Scientist: The target is the hydrogenase maturation protease from a Deltaproteobacteria bacterium.

Target sequence: MTRTMDDEERRYDTIILGSGNILFGDDGFGPAVVDHLLRNFDLPGTALALDVGTGIQEILFDILLSENPPRKILVVDVLDQQAPPGKLFWLKPDALQKRGNGIFSLHLPPAPEMLKELEKKGIEVWVLCCQPGEISQTMRIGLSPIMAQAVLKACDKIYKILNRTSDDSD

Starting nanobody: QVKLEESGGGLVQAGGSLRLSCAASGRLEDFPNTGWFRQTPGKERELVAAIKWRGGRTHYADSVKGRFTISRDNAKSTVYLQMNSLKPEDTAVYYCAARLRSRNKFYWGPGTQVTVSS

Here is the predicted structure of the unmutated complex.
């Protein structure tokens, strides 16, 4: 069973949100990272990893109203940064807003304004973005080989964050 | 099946007030979170105000803080948005939204137009 935000008395230190659509090629990167974390890593009880698909706004809405919000949110998604495919970047919500929906983003609907509202409530928010190779305009399941390798790297980066004490990243 | 219906929109002069209502056909106790979004042409929907069904915790966008108040009436299965000190920038279609625990998507009303003239 997947853990959910419905456990209102539980407080997670870190919530990881994999955003994107697995039916359209590299747009499935975020969900793939979450799936790989859940299948292959022993996440601490203070962490929650969720495949939110295309429904990230719904989860952020729940967090905004939570009595026990997390200390940290990590969003995992693709974003066209005009970089080599598979390149990983950490971005703050403000960097997303300066670029609108990202440079030439077609199917990357982060909610920068809602993420900024979460930051104002004291939550540390980061977006782990991956440069996509190609996002399919027709239904095609599966990541390109470069993006599949990026999933492994993203999981390692996330897992290192989960094993730090709070405040180490100051 | 849950159905949401907004009412109370209309035309108002700047500085005026409106009260929006969102009636639900189901029990709002099944909706842990509800709220109001708004949309202007060519822009994405943005959150205006939200309220937790149990406990009544609220959240407001900065642009409406101090001017708008969200509330609920559990007996009537209704959520309200009291909108005071309205500005032309508040002109939008306002949507009621409900977040059901067992679903991954919002339930949306059809929207109600609010127009604020200068």
């Amino acid at each position: 069973m997947t853990r959910t935000m419905d456990d209102e008395e539980r407080r997670y230190d870190t919530i990881i949100l994999g955003s994107g659509n697995i039916l359209f090629g590299d747009d499935g990167f975020g969900p793939a990272v979450v799936d790989h974390l859940l299948r292959n890593f022993d996440l601490p009880g203070t962490a929650l990893a969720l495949d939110v698909g295309t429904g990230i706004q719904e989860i952020l809405f729940d967090i905004l109203l939570s009595e026990n919000p997390p200390r940290k949110i990590l969003v995992v998604d693709v974003l066209d940064q005009q970089a080599p495919p598979g390149k990983l970047f950490w971005l703050k919500p403000d960097a997303l807003q300066k670029r609108g929906n990202g440079i030439f983003s077609l199917h990357l609907p982060p909610a920068p304004e809602m993420l900024k509202e979460l930051e104002k409530k004291g939550i540390e928010v980061w977006v782990l973005c991956c440069q996509p190779g190609e996002i399919s305009q027709t239904m095609r399941i599966g990541l390109s080989p470069i993006m599949a390798q990026a999933v492994l790297k993203a999981c390692d980066k996330i897992y290192k964050i989960l094993n730090r004490t709070s405040d180490d990243s100051d | 099946q849950v159905k949401l219906e907004e009412s109370g929109g209309g035309l108002v002069q700047a500085g005026g007030s409106l009260r929006l209502s969102c009636a639900a056909s189901g029990r709002l106790e099944d909706f842990p979170n509800t709220g109001w979004f708004r949309q202007t042409p060519g822009k994405e929907r943005e959150l205006v105000a939200a309220i937790k069904w149990r406990g009544g915790r609220t959240h407001y966008a900065d642009s409406v803080k101090g001017r708008f108040t969200i509330s609920r009436d559990n007996a009537k299965s209704t959520v309200y948005l009291q909108m005071n000190s309205l500005k032309p920038e508040d002109t939008a279609v306002y949507y009621c939204a409900a977040r059901l625990r067992s679903r991954n998507k919002f339930y949306w009303g059809p929207g109600t137009q609010v127009t604020v003239s200068s």

Every structure and every binding effect discussed here comes out of a computation; none has been measured at the bench.

Scientist: The first step is A50V, in CDR2. What does A50 do, and what happens when it becomes valine?

Colleague: Numbering simply runs along each chain as shown. The binder's A50 packs against F61 and L65, two greasy residues on a helix of the target. A50V is strongly disfavored by the calculation, so the starting design remains the incumbent. The model finds no pose for the variant that can be trusted, so there are no new contacts to read. Valine is just as apolar as alanine but bulkier, so a shortage of room is a plausible reason.

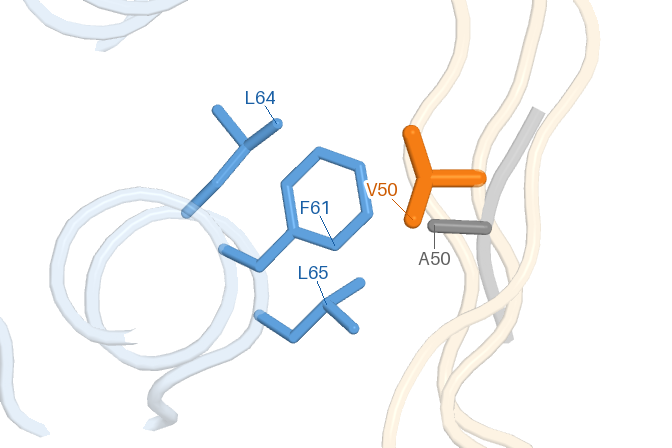
Close-up of A50V, with the old side chain in gray, the new one in orange and the target's F61, L64 and L65 in blue. Throughout, dashed lines are the polar contacts of just the one model drawn; a bond that most other predictions lack is treated as absent in the text.

Scientist: Next, R99I in CDR3. What is the arginine touching?

Colleague: Binder R99 packs on the target's E58, F61 and D62, and forms a salt bridge with that D62. With isoleucine there, the design underperforms in silico by a wide margin, and the incumbent stands. Again the predicted pose is too uncertain to interpret. The likely problem is charge: isoleucine can still offer grease to F61, but it has nothing to pair with an acidic residue.

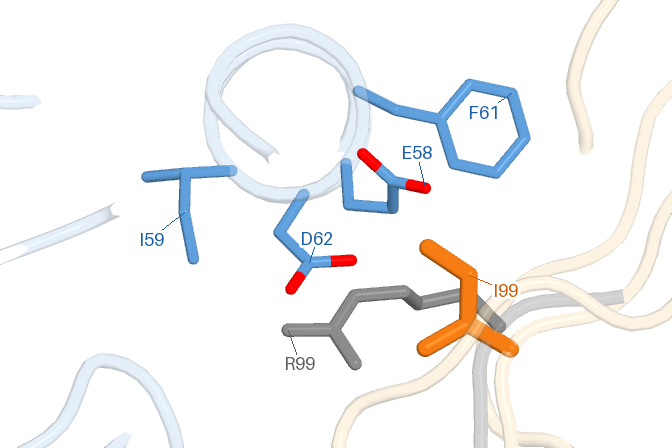
Close-up of R99I, the variant laid onto the earlier design's pose, with the target's E58, I59, F61 and D62.

Scientist: Now three mutations at once, N33I/R99E/K105H. N33 is in CDR1, the other two in CDR3.

Colleague: In the incumbent, N33 packs on F61 and L65 and hydrogen-bonds to the target's D62. R99 has the contacts just described, and K105 hydrogen-bonds to T54. Predicted affinity decreases plainly for the triple mutant, which is dropped. The binder also settles in a different pose: I33 now packs on Q57, E58 and F61, E99 packs only on Q57, and H105 has just a marginal contact with the target's L106. R99E puts a negative charge where the arginine had faced acidic residues, which probably hurts, but the step can't divide the blame among the three.

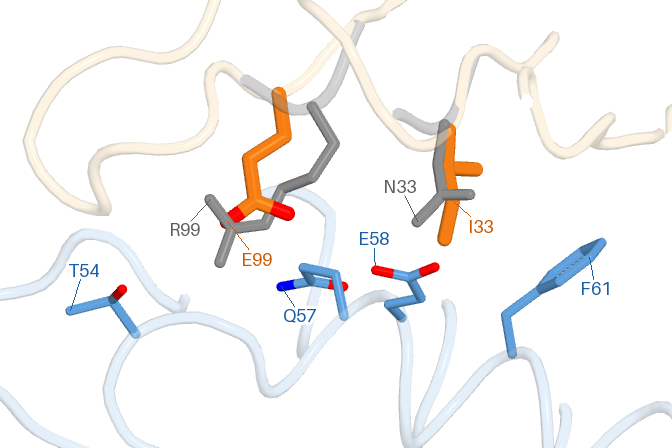
Close-up of N33I and R99E, the old binder laid onto the new pose, with the target's T54, Q57, E58 and F61.

Scientist: Another triple, N33G/K105V/F106M. What does F106 bring?

Colleague: F106, in CDR3, packs on Q57, E58 and F61, and its backbone hydrogen-bonds to E58. N33 and K105 are as before. The combination is disfavored by the calculation, clearly though not drastically, and the incumbent is unchanged. No reliable pose emerges for it. The step removes a polar side chain, a positive charge and an aromatic ring together, so it can't say which loss matters.

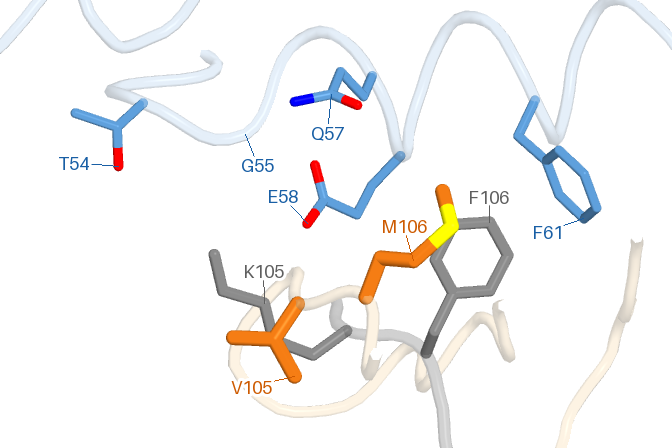
Close-up of F106M and K105V, with the target's T54, G55, Q57, E58 and F61.

Scientist: Then F106 by itself, as F106Y. The ring stays and a hydroxyl is added.

Colleague: The phenylalanine's contacts are the ones just listed: Q57, E58 and F61, plus the backbone bond to E58. For so small a change the effect is large, with predicted affinity falling heavily. The incumbent keeps its phenylalanine. The model has no trustworthy placement for Y106, so the reason must stay tentative: the added polar group may be unwelcome in a spot that suits a purely apolar ring.

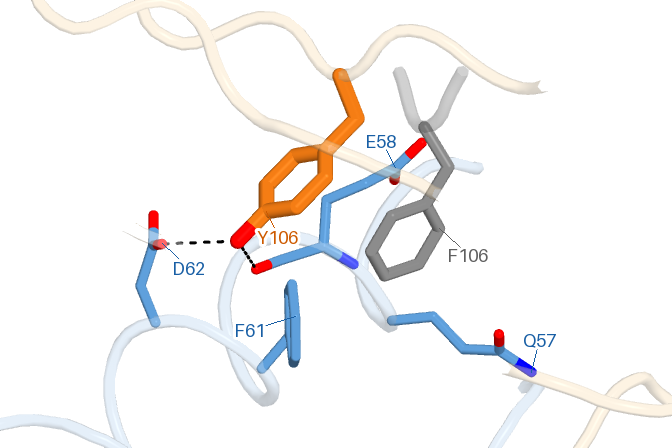
Close-up of F106Y, with the target's Q57, E58, F61 and D62.

Scientist: R101Q, also in CDR3. What does R101 hold on to?

Colleague: It makes a salt bridge with D6, in a loop near the start of the target. Replacing it leaves the predicted ranking about where it was, so the mutation isn't carried forward. Q101 has no lasting contact with the target, and the binder's L47 stops packing on M114. Glutamine carries no charge, so the loss of the salt bridge is expected. That its loss costs so little suggests this ion pair adds little to the computed binding.

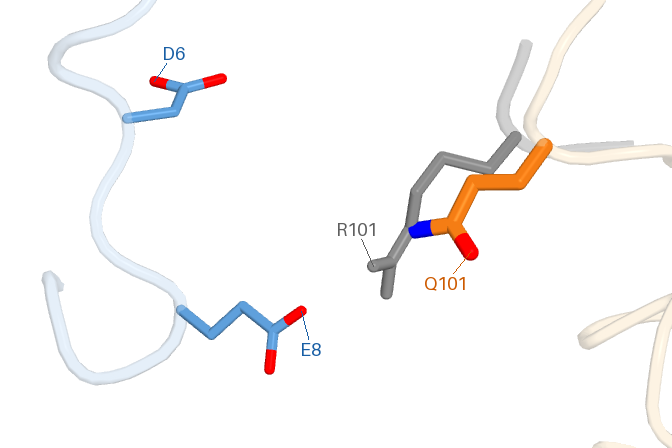
Close-up of R101Q, with the target's D6 and E8.

Scientist: N33G, this time alone. N33 has that packing on F61 and L65 and the hydrogen bond to the target's D62.

Colleague: The single mutation outperforms the incumbent in silico and replaces it, so G33 is carried forward. G33 only grazes F61 and L65, and the hydrogen bond is gone. Elsewhere, the binder's H59 now packs on K121 as well. On paper the site loses more than it gains, so the contacts don't really explain the improvement. At most, they suggest that the asparagine's contacts were worth less than they looked.

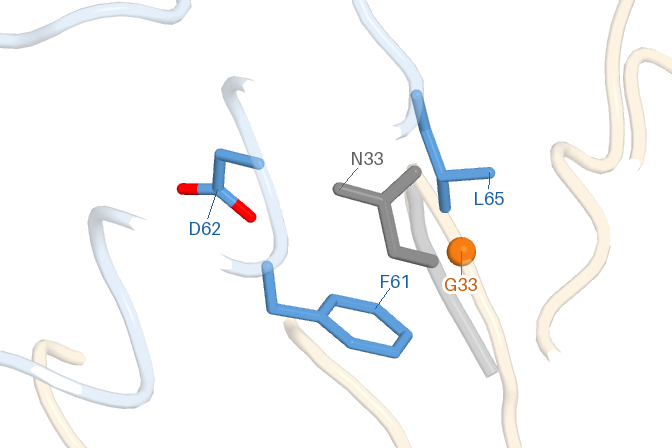
Close-up of N33G, with the target's F61, D62 and L65.

Scientist: On that new incumbent, G33N/I51V/F106S. This puts the asparagine back and changes a CDR2 residue and F106 as well.

Colleague: G33 has its slight contact with F61 and L65, I51 lightly touches L65, and F106 has its full set: Q57, E58, F61 and the backbone bond to E58. The triple mutant is heavily disfavored by the calculation and is discarded. Its pose is too unsure to give contacts. Serine is small and polar and can't replace an aromatic ring's packing, which is a likely contributor, though the other two mutations can't be cleared.

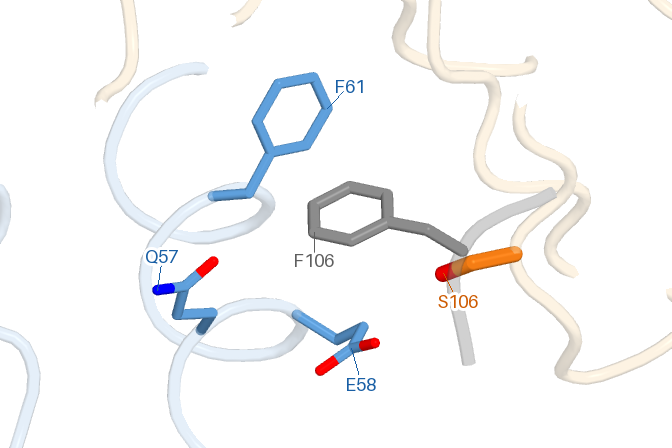
Close-up of F106S, the variant laid onto the earlier design's pose, with the target's Q57, E58 and F61.

Scientist: F106M as a single mutation. Methionine is apolar and fairly large, so what becomes of the phenylalanine's contacts?

Colleague: Many of them survive, yet the variant underperforms badly in silico, and F106 stays in the incumbent. M106 still packs on E58 and F61, and its backbone still bonds to E58, but the packing on Q57 is gone. Further off, L47 loses F61 and H59 loses E117, while the binder's E46 comes near the target's E113, like charge against like. R99 does gain a hydrogen bond to the backbone of E58. Methionine has no aromatic ring, and that may be what the site misses.

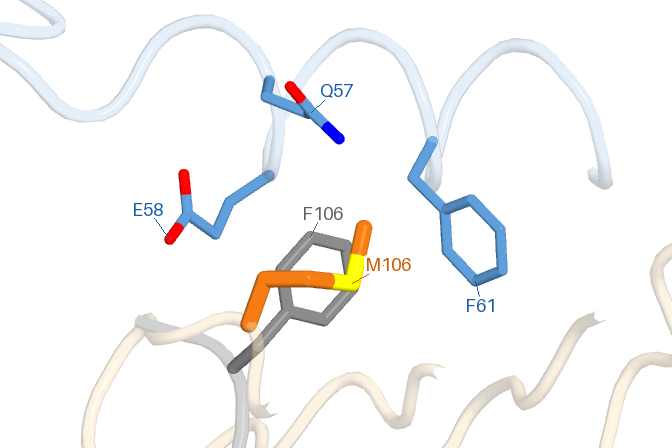
Close-up of F106M, with the target's Q57, E58 and F61.

Scientist: P32H, in CDR1. Does P32 touch the target at all?

Colleague: Not in any steady way. With histidine in its place, predicted affinity increases, and P32H joins N33G in the incumbent. H32 packs on D6. In CDR3, the side chain of R99 now hydrogen-bonds to the backbone of E58, and K105 forms a salt bridge with E58. F37 gives up its packing on F61. A likely reason is that histidine, being polar, suits a place beside an acidic residue better than proline does.

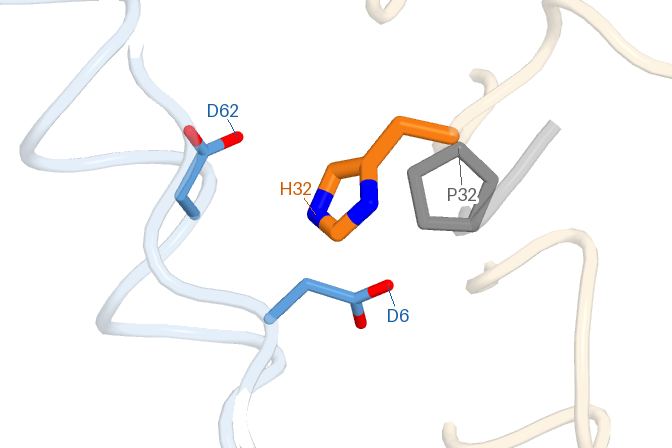
Close-up of P32H, with the target's D6 and D62.

Scientist: K105V, now on its own.

Colleague: In this incumbent, K105 hydrogen-bonds to the backbone of T54, packs on E58 and forms a salt bridge with it. Valine there is strongly disfavored by the calculation, so the lysine stays. V105 has only a faint contact with E58, and R99 loses its hydrogen bond to that residue's backbone. F37 regains F61, which evidently doesn't compensate. The simplest inference is that an uncharged, apolar side chain can't answer the negative charge of E58.

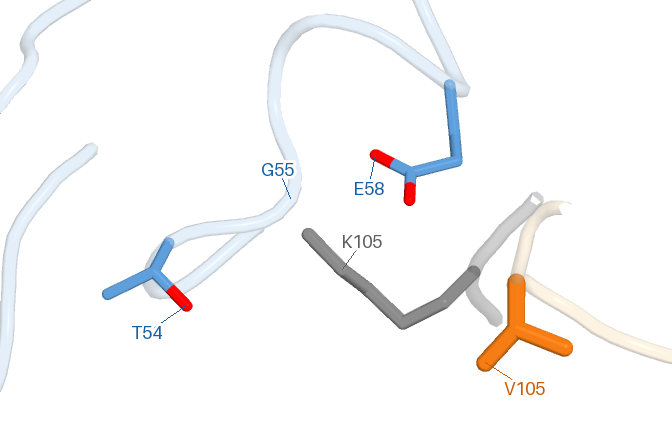
Close-up of K105V, with the target's T54, G55 and E58.

Scientist: Three together, T34V/N104H/K105R. T34 is in CDR1, the others in CDR3.

Colleague: T34 just brushes F61, and N104 lightly touches T2, R3 and E58. K105 has the contacts with T54 and E58 just described. The triple mutant is favored by the calculation and becomes the incumbent, with all three mutations carried forward. V34 still only brushes F61. H104 packs on R3 and hydrogen-bonds to it. R105 keeps the salt bridge with E58, hydrogen-bonds to T54, and packs on G55 as well as E58. K52 loses a salt bridge with D6. Arginine preserves the positive charge facing E58, which probably helps, but no single mutation can claim the gain.

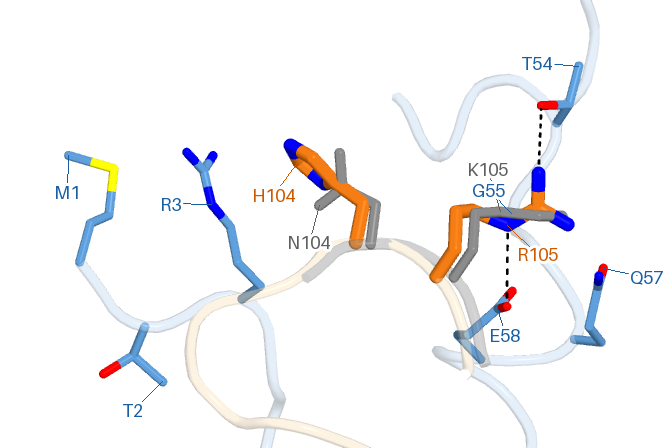
Close-up of K105R and N104H, with the target's M1, T2, R3, T54, G55, Q57 and E58.

Scientist: I51L, in CDR2, where I51 lightly touches L65.

Colleague: The calculation sees practically no difference, so I51 stays. L51 touches L65 just as lightly. The backbone of the binder's D62 gains a hydrogen bond to E117, while R99 loses its bond to the backbone of E58 and R105 its packing on G55. Leucine and isoleucine are alike in size and greasiness, so a flat result is reasonable.

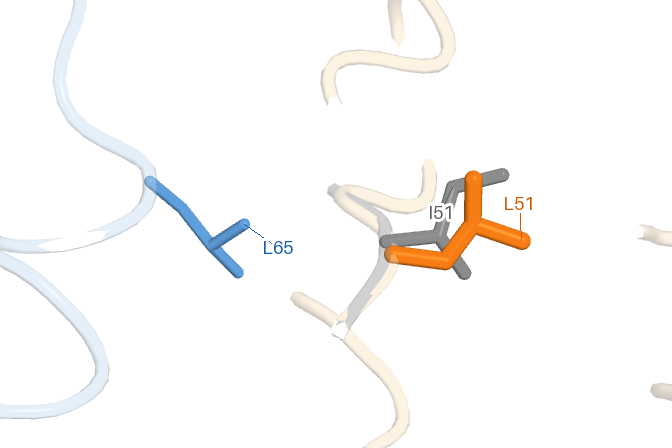
Close-up of I51L, with the target's L65.

Scientist: And I51M, at the same position?

Colleague: Predicted affinity barely moves here either, and the incumbent is kept. M51 also makes only a light contact with L65. R101 loses its salt bridge with D6, and R105 its hydrogen bond to T54. Position 51 seems to sit at the margin of the interface, where one apolar side chain does about as well as another.

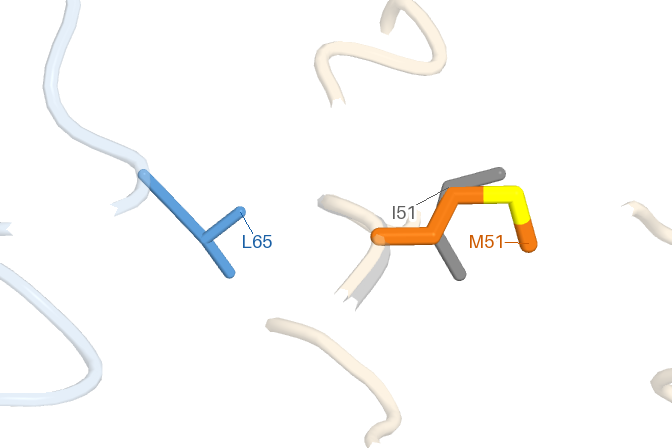
Close-up of I51M, with the target's L65.

Scientist: F106R. The phenylalanine still packs on Q57, E58 and F61, with its backbone bonded to E58.

Colleague: Arginine underperforms by a large margin in silico, and the incumbent doesn't change. No dependable pose comes with it. An acidic neighbor such as E58 might seem to invite a positive charge, but a charged side chain is probably a poor substitute for an apolar ring against F61.

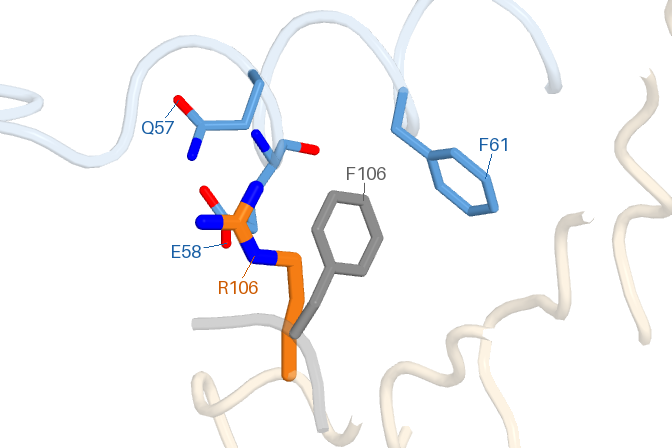
Close-up of F106R, the variant laid onto the earlier design's pose, with the target's Q57, E58 and F61.

Scientist: F106Y once more, now on the current incumbent. The contacts at risk are the same ones.

Colleague: It is heavily disfavored by the calculation again, and F106 remains. The pose is unreliable, as it was in the original background. The mutations accepted since then don't make tyrosine tolerable, which fits the idea that the added hydroxyl is the trouble.

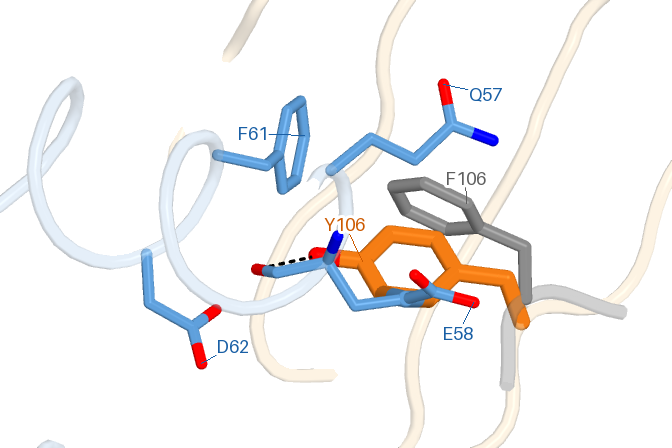
Close-up of F106Y, with the target's Q57, E58, F61 and D62.

Scientist: Where does that leave the design?

Colleague: The best design is the incumbent carrying P32H/N33G/T34V/N104H/K105R, and it is predicted to be far better than the starting nanobody.

Final design: QVKLEESGGGLVQAGGSLRLSCAASGRLEDFHGVGWFRQTPGKERELVAAIKWRGGRTHYADSVKGRFTISRDNAKSTVYLQMNSLKPEDTAVYYCAARLRSRHRFYWGPGTQVTVSS

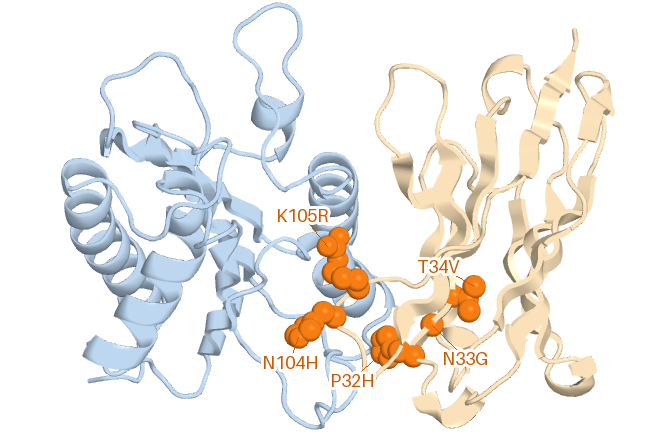
The whole final complex, with the target in pale blue, the binder in pale orange and the side chains that differ from the start as orange spheres.

Scientist: So what does this target want from a binder?

Colleague: The predictions favor an apolar aromatic anchor at 106, set against Q57, E58 and F61. Tyrosine, methionine and arginine each fail there alone, and serine fails in company, so phenylalanine is the residue to keep.

Around it, the target's acidic residues call for positive charge. R99 pairs with the target's D62, and isoleucine there is heavily penalized. At 105, a lysine or arginine facing E58 is favored and valine is not; arginine's edge over lysine is unproven, since it arrived with two other mutations. R101 also pairs with D6, but that bridge looks expendable.

Against F61 and L65, position 50 should stay small: alanine is favored over valine. Position 51 accepts isoleucine, leucine or methionine about equally. Glycine is favored over asparagine at 33, for reasons the contacts leave open. Histidine at 32 helps near the target's first residues, and histidine at 104 may do so through R3.

The things to avoid, then, are polar or charged groups at 106, loss of positive charge at 99 or 105, and extra bulk at 50. All of this is what the predictions favor; whether the nanobody really binds is still unknown.